# Designing a minibinder against a ricin B lectin domain-containing protein from Rhizoctonia solani

Target sequence: MVELKDGCVYRVVNMSNHLLVAYAINQEIPGCWLTAQPYANGHYESRFKATSCPGDKWKFVVVDKPNLCVGFQGWVSGGLQILEDGGEGCHTEWAVDRKSGPSLVEIHANTDNGEACWTIPYMGPPGAAVELASSNGSPEQRWKFTMAVDS

Starting binder sequence: MELEEYAGIKVRYPDGKIYEVLAVKEKEYEGRTIYKLKLRNEKGKEASDTLPADSPVIIQLMQ

Here is the predicted structure of the unmutated complex.
Amino acid sequence: MVELKDGCVYRVVNMSNHLLVAYAINQEIPGCWLTAQPYANGHYESRFKATSCPGDKWKFVVVDKPNLCVGFQGWVSGGLQILEDGGEGCHTEWAVDRKSGPSLVEIHANTDNGEACWTIPYMGPPGAAVELASSNGSPEQRWKFTMAVDS
Amino acid sequence: MELEEYAGIKVRYPDGKIYEVLAVKEKEYEGRTIYKLKLRNEKGKEASDTLPADSPVIIQLMQ
Repeated sequence: MVELKDGCVYRVVNMSNHLLVAYAINQEIPGCWLTAQPYANGHYESRFKATSCPGDKWKFVVVDKPNLCVGFQGWVSGGLQILEDGGEGCHTEWAVDRKSGPSLVEIHANTDNGEACWTIPYMGPPGAAVELASSNGSPEQRWKFTMAVDS
Repeated sequence: MELEEYAGIKVRYPDGKIYEVLAVKEKEYEGRTIYKLKLRNEKGKEASDTLPADSPVIIQLMQ
């Protein structure tokens, strides 16, 4: 299991299909949707800097743009986006909960309707959007962090 | 800048959910156009979204 450390860079791997949370290279702008991509897809970037926040929360920051991070915008967005940290209506802080088994975590934000968990759609192909869904215990909501070499 | 011609139009998000557009603002980020949307879901709840110009939702809205 890889424990998150403040300031370290990670890839986020889905345990159902081993795809990575990623954004298209040259799409580091607010509103860009995050998708699940193979490690070898050179058109995508899957590295994020983990930043510790109060309350045992984490931000996942775009390495080359420290004011951009993984987030969502309230009820209307069904998926993860790159967003400005501190932006109006933007939620960019995430709880990371350990689950059964080594290196298995759930990543979520608490909402009025319960936990909104990082989720790959069931049987989703490479390129599927990373969605937010209620906690359901499935492998599609289980992730691991792998440390990336910061070059 | 607010773009009034899109108010009242419905858009479909990739997850299949449909929202009514209440307002659209055009903004620039590092020379690139982004849009801020005010939306209303089928239950009448309002929310906001930010999307780049090449988002499928924006392409749908601007067609």

All structures and outcomes here are computed rather than measured, and real binding may differ.

## Step 1

Does the Lys45Val/Thr50His variant gain or lose affinity for the target?

Prediction: It loses affinity, and the model cannot place it reliably. Binder Lys45 lies against target Trp75, while binder Thr50 touches target Pro30 and hydrogen-bonds to Gln73 and Gln81. Histidine may crowd that spot. The starting binder remains the best design so far; mutations carry forward only where stated.

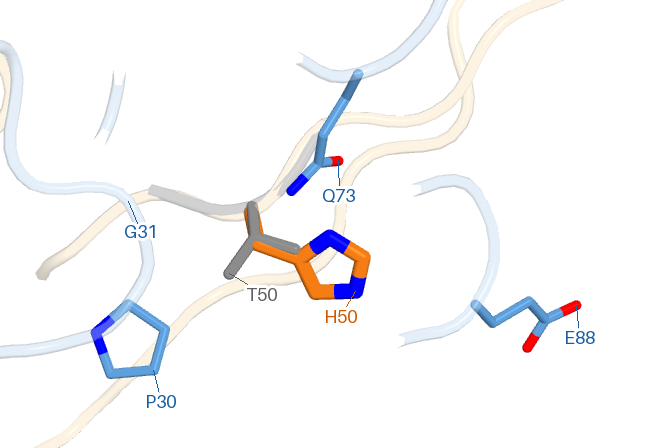
Thr50His overlaid on the earlier pose near target Pro30 and Gln73, with the old side chain gray, the new orange and target residues blue. Dashes in these pictures mark polar contacts in a single prediction; the text goes by what most predictions agree on, which may be fewer bonds.

## Step 2

Would the Glu30Asp/Ser48Val variant outcompete the best design so far?

Prediction: Plausibly not; they look evenly matched, though its pose is uncertain. Aspartate preserves the charge that pairs binder Glu30 with target Lys65, and binder Ser48 has little contact to lose.

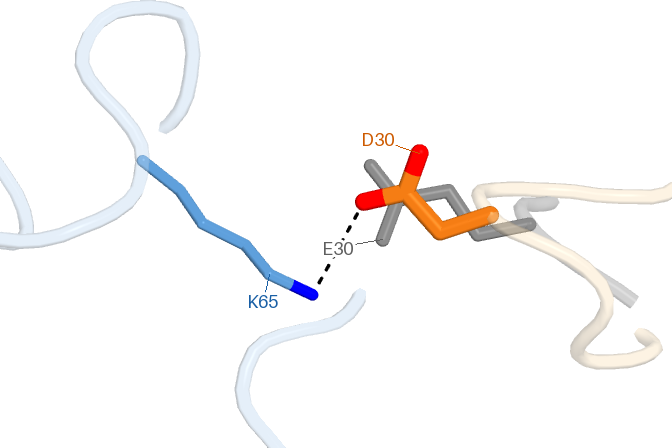
Glu30Asp beside target Lys65.

## Step 3

Is the Tyr29Lys/Glu30Gln/Arg32Asp/Leu51Glu variant a stronger binder or a weaker one?

Prediction: A weaker one, with no dependable pose. Binder Tyr29 covers target Ile29, Pro30 and Leu68, and binder Leu51 meets target Trp33; charges probably suit these nonpolar surfaces poorly. Also at risk are binder Glu30's salt bridge and Arg32's hydrogen bond to the target Asn26 backbone.

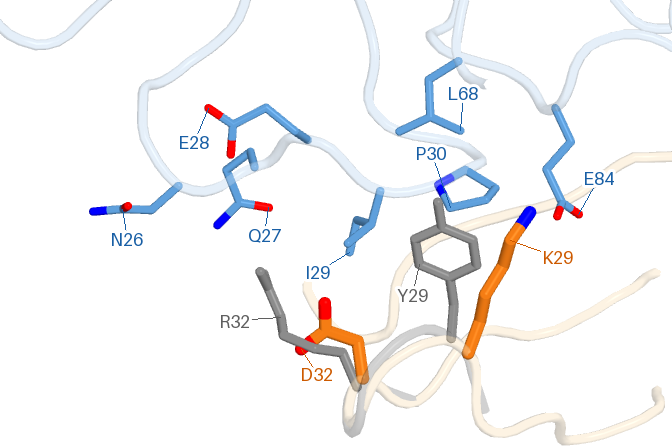
Tyr29Lys and Arg32Asp overlaid on the earlier pose near target Asn26, Ile29 and Leu68.

## Step 4

Does Tyr29Ile/Ala47Asn raise or lower affinity?

Prediction: It lowers affinity, leaving the placement unclear. Isoleucine is hydrophobic but may lack the reach of the binder's tyrosine ring. Asparagine puts a polar group where binder Ala47 meets target Val76.

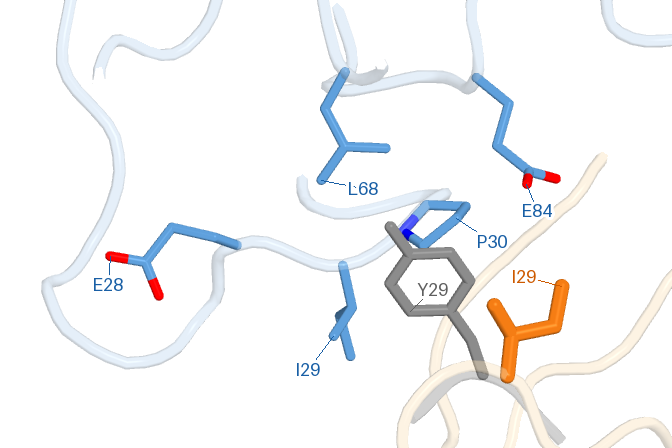
Tyr29Ile overlaid on the earlier pose near target Ile29, Pro30 and Leu68.

## Step 5

Would the Glu30Tyr/Asp49Thr variant outcompete the best design so far?

Prediction: No, plausibly it would lose, and its docking is doubtful. Tyrosine cannot form a salt bridge with target Lys65, and threonine may miss binder Asp49's hydrogen bond to target Gln81.

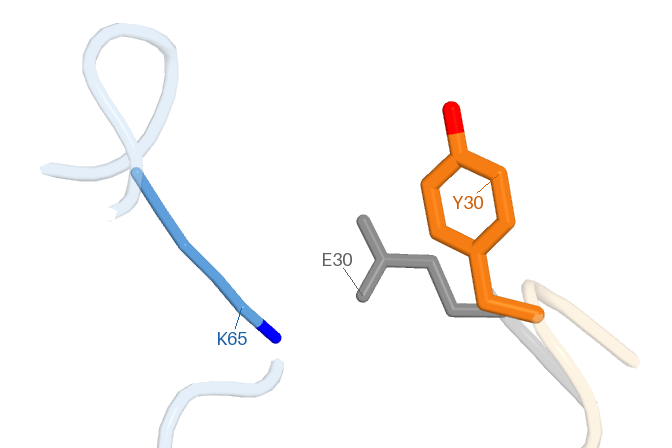
Glu30Tyr overlaid on the earlier pose beside target Lys65.

## Step 6

Which better describes the Arg32Ile/Pro52Phe variant: stronger or weaker?

Prediction: Weaker, without a settled pose. Isoleucine's side chain cannot hydrogen-bond to the target Asn26 backbone. Phenylalanine may fit awkwardly where compact binder Pro52 rests on target Ile29 and Gly31.

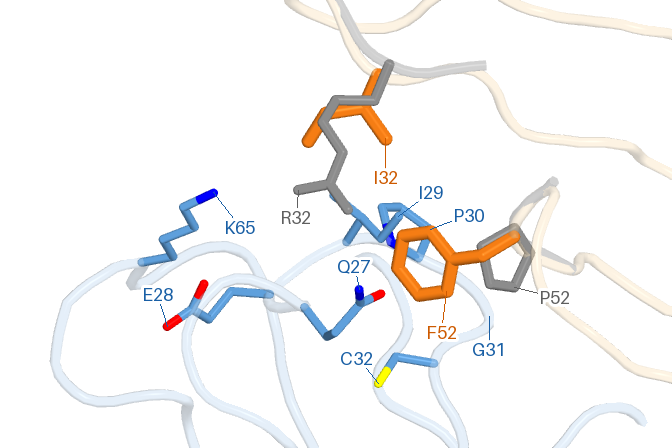
Pro52Phe and Arg32Ile overlaid on the earlier pose near target Ile29 and Gly31.

## Step 7

Does the Arg32Phe/Leu39Val variant gain or lose affinity?

Prediction: It loses affinity, and its position is unresolved. Phenylalanine might cover target Ile29 but lacks arginine's hydrogen-bond donors. Valine may fall short of target Val76, which binder Leu39 reaches.

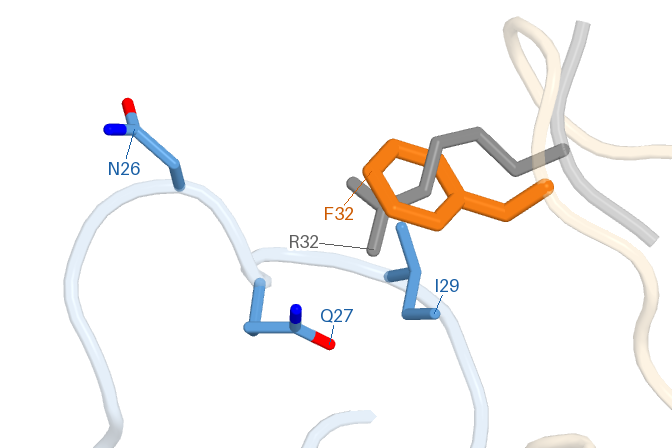
Arg32Phe near target Asn26, Gln27 and Ile29.

## Step 8

Would the Tyr29Glu/Pro52Ser variant outcompete the best design so far?

Prediction: No, it would probably lose; no trustworthy pose emerges. Both mutations remove rings lying against target Ile29, and the new glutamate could be repelled by target Glu84.

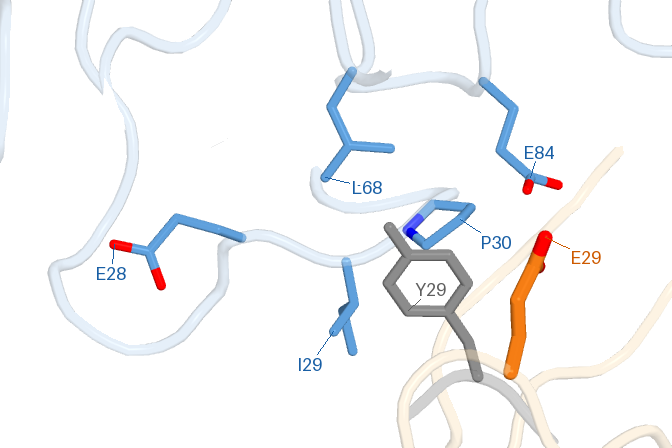
Tyr29Glu overlaid on the earlier pose near target Ile29 and Glu84.

## Step 9

Is the Asp49His/Pro52Lys variant a stronger binder or a weaker one?

Prediction: Neither; it binds equivalently. Binder His49 trades the hydrogen bond to target Gln81 for packing against Trp33, Gln73 and Val76. Binder Lys52 retains proline's contacts and adds a hydrogen bond to target Gln27. Elsewhere, binder Lys27 pairs with target Glu84, but binder Tyr19 and Ala47 stop packing against target Val76, and binder Arg32 approaches the like-charged target Lys65. Gains and losses may cancel.

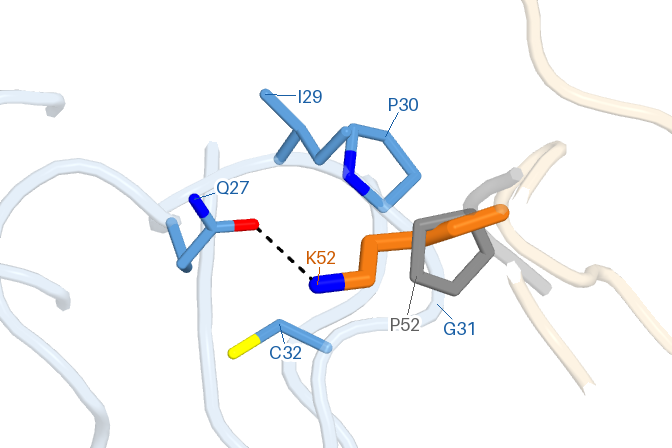
Pro52Lys near target Gln27, Ile29 and Gly31.

## Step 10

Does the Tyr19Asn/Asp49Asn variant gain or lose affinity?

Prediction: It gains a great deal, and both mutations carry forward. Binder Asn49 keeps the hydrogen bond to target Gln81, adds one to Gln73 and touches Val76. Its amide both donates and accepts hydrogen bonds, which may suit those glutamines better than aspartate. Binder position 19 moves its contact from target Val76 to Trp75, and binder Lys36 gains a salt bridge with target Glu88. Neither mutation is tested alone, so the credit cannot be divided.

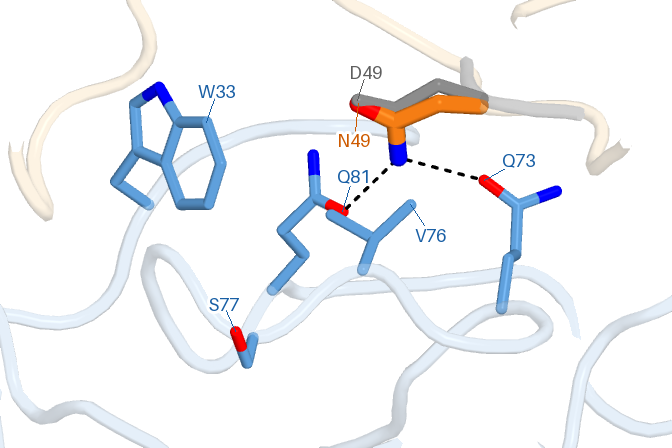
Asp49Asn among target Gln73, Val76 and Gln81.

## Step 11

Would the Ser48Tyr/Asn49Gln/Thr50Ala/Pro56Phe variant outcompete the best design so far?

Prediction: No, plausibly it would lose badly. The binder shifts: its Tyr48 backbone bonds to target Trp33 and Gln81, and its Ala50 backbone to target Gly31. Binder positions 49 and 50 both lose their hydrogen bonds to target Gln73 and Gln81, a likely cost. Binder position 56 makes no lasting contact either way.

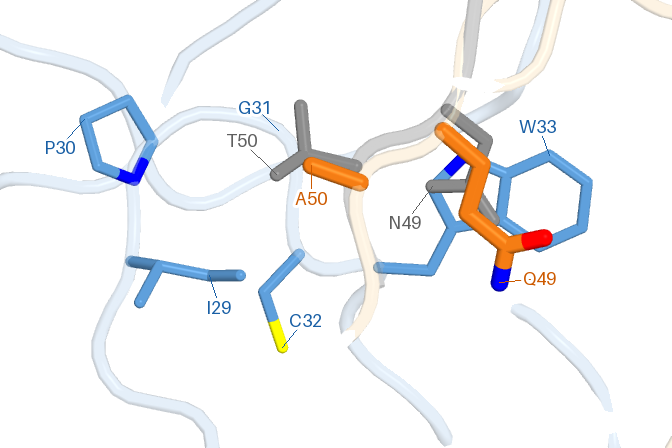
Thr50Ala and Asn49Gln near target Gly31 and Trp33, with the old binder overlaid on the new pose.

## Step 12

Which better describes the Asp15Glu/Leu39Pro/Arg40Gln/Asn49Tyr variant: stronger or weaker?

Prediction: Much weaker, with no reliable placement. Proline may distort the strand holding binder Leu39 against target Trp75, and tyrosine is unlikely to reproduce binder Asn49's hydrogen bonds. Binder Asp15 touches target Gly78 and binder Arg40 grazes target Trp75, so these replacements could also matter.

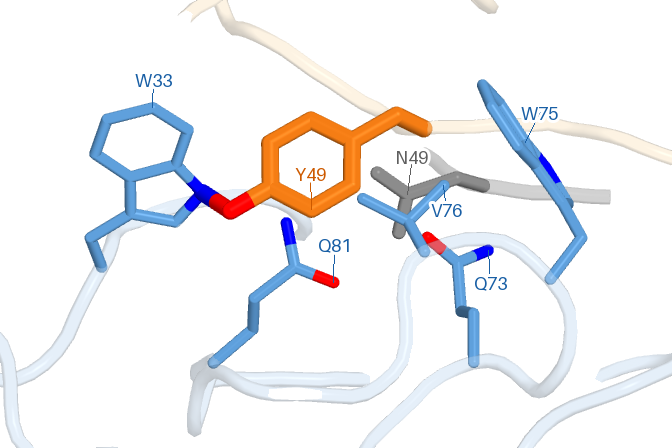
Asn49Tyr near target Gln73, Val76 and Gln81.

## Step 13

Does Pro14Ile/Asn49Trp raise or lower affinity?

Prediction: It lowers affinity sharply, and the pose becomes uncertain. Tryptophan probably cannot bridge target Gln73 and Gln81 as asparagine does. Replacing binder Pro14 may also reshape a loop touching target Trp33.

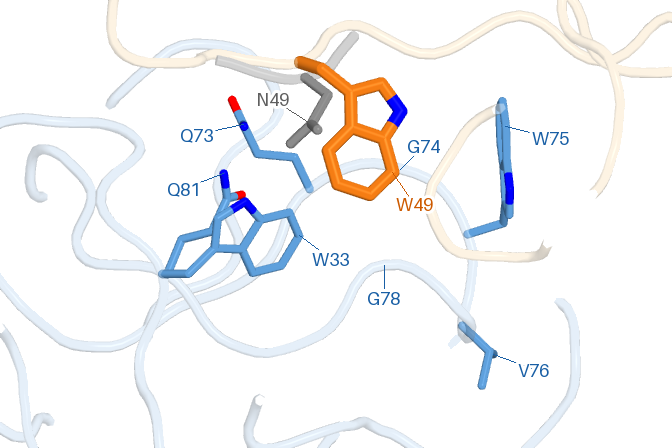
Asn49Trp near target Trp33, Gln73 and Gln81.

## Step 14

Would the Ile34Met/Lys36His variant outcompete the best design so far?

Prediction: No, it would likely lose heavily, and its docking is unclear. Flexible methionine may fit target Pro30 less snugly than binder Ile34. Histidine, shorter and mostly neutral, is a poor substitute in binder Lys36's salt bridge with target Glu88.

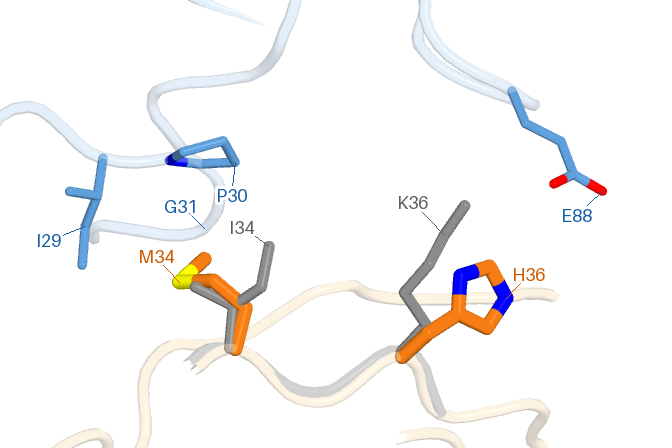
Ile34Met and Lys36His overlaid on the earlier pose near target Pro30 and Glu88.

## Step 15

Is the Arg32Tyr/Pro52Glu variant a stronger binder or a weaker one?

Prediction: A far weaker one, which the model struggles to place. Binder Arg32 now hydrogen-bonds to target Gln27 as well as Asn26, an arrangement tyrosine may not match. Glutamate brings negative charge to where binder Pro52 meets target Ile29, Gly31 and Cys32.

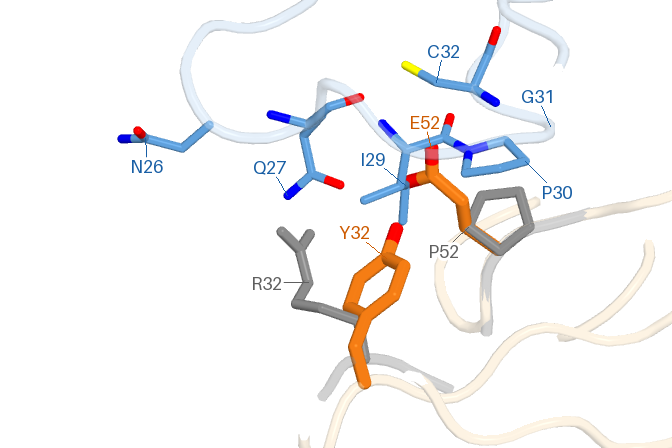
Pro52Glu and Arg32Tyr overlaid on the earlier pose near target Asn26, Gln27 and Ile29.

## Step 16

Does the Arg32Asn/Lys43Arg variant gain or lose affinity?

Prediction: It loses a great deal. Binder Asn32 still touches target Ile29 but bonds to neither Asn26 nor Gln27, and binder Tyr29 loses contact with target Glu84. Binder position 43 has no consistent target contact, so shortening Arg32 is the likelier cause.

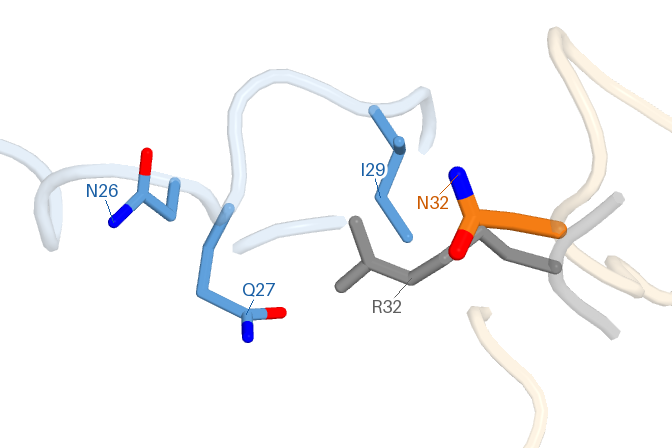
Arg32Asn near target Asn26, Gln27 and Ile29.

## Step 17

Would the Ser48Val/Ser55Asp variant outcompete the best design so far?

Prediction: Yes, plausibly it would, and both mutations carry forward. Each binder serine only brushes the target. Val48, well suited to a strand, now lies against target Glu88, while binder Asp55 hydrogen-bonds to target Trp33. These gains apparently outweigh losing binder Pro14's contact with target Trp33 and binder Lys36's salt bridge.

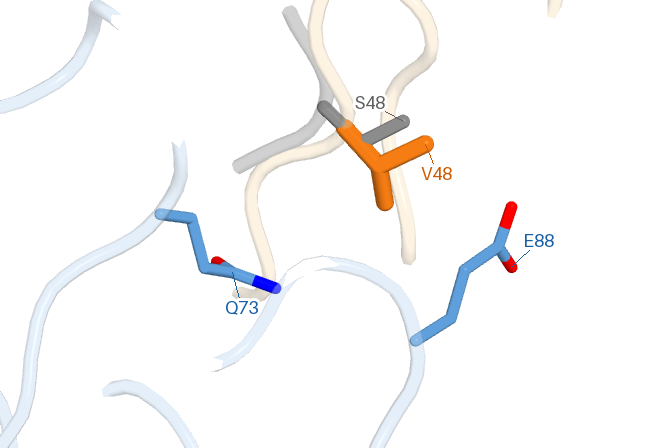
Ser48Val near target Gln73 and Glu88.

## Step 18

Which better describes the Glu30Lys/Leu39Tyr variant: stronger or weaker?

Prediction: Far weaker, with a doubtful pose. The new lysine would face target Lys65, turning attraction into repulsion. Tyrosine may be too bulky where binder Leu39 meets target Trp75.

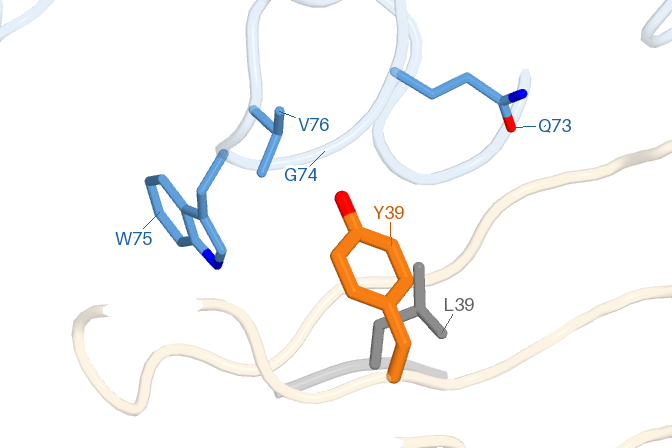
Leu39Tyr near target Trp75 and Val76.

## Step 19

Does the Ala7Val/Glu30Asp/Thr50Val/Asp54Asn variant gain or lose affinity?

Prediction: It gains affinity, and all four mutations carry forward. Binder Val50 gives up threonine's side-chain hydrogen bond to target Gln73 but keeps the backbone bonds, and its nonpolar branch may suit target Pro30 better. Binder Asp30 still pairs with target Lys65, and binder Lys36 regains target Glu88. Binder positions 7 and 54 make little or no contact. The contacts do not single out a cause.

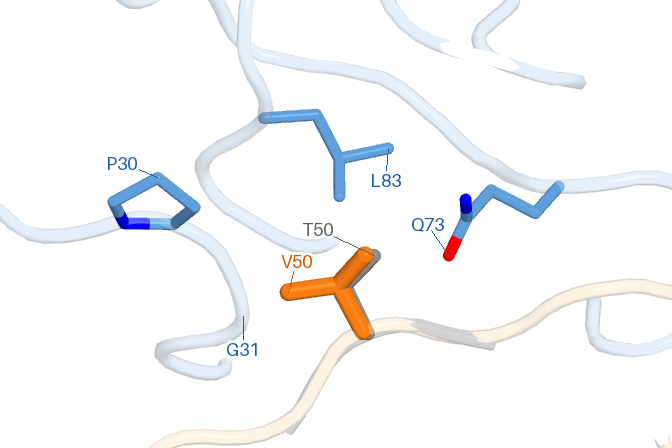
Thr50Val near target Pro30, Gln73 and Leu83.

## The overall best design

The step 19 design has a confidently modelled interface and is predicted to bind far better than the start. It carries Ala7Val, Tyr19Asn, Glu30Asp, Ser48Val, Asp49Asn, Thr50Val, Asp54Asn and Ser55Asp.

Final binder sequence: MELEEYVGIKVRYPDGKINEVLAVKEKEYDGRTIYKLKLRNEKGKEAVNVLPANDPVIIQLMQ

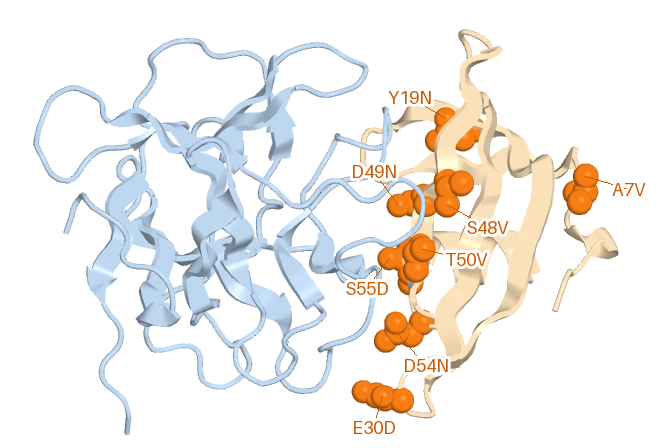
The final complex, target pale blue and binder pale orange, with side chains that differ from the start as orange spheres.

## What this target wants from a binder

The predictions favor a binder strand that hydrogen-bonds to target Gln73 and Gln81, through asparagine at binder position 49 and the backbone of a small branched residue at 50. Nearby, they favor binder Val48 against target Glu88, Asp55 and Leu51 at target Trp33, and Asn19 and Leu39 at target Trp75.

Around target Ile29 and Pro30, the favored binder residues are aromatic Tyr29, nonpolar Ile34 and Pro52, and Arg32, whose long side chain reaches the target Asn26 backbone. An acid at binder position 30 complements target Lys65, and binder Lys36 complements target Glu88.

The predictions argue against replacing binder Tyr29, Arg32 or Leu39, removing the negative charge at 30, or putting tyrosine or tryptophan at 49. Every step combines mutations, so these single-position preferences remain inferences.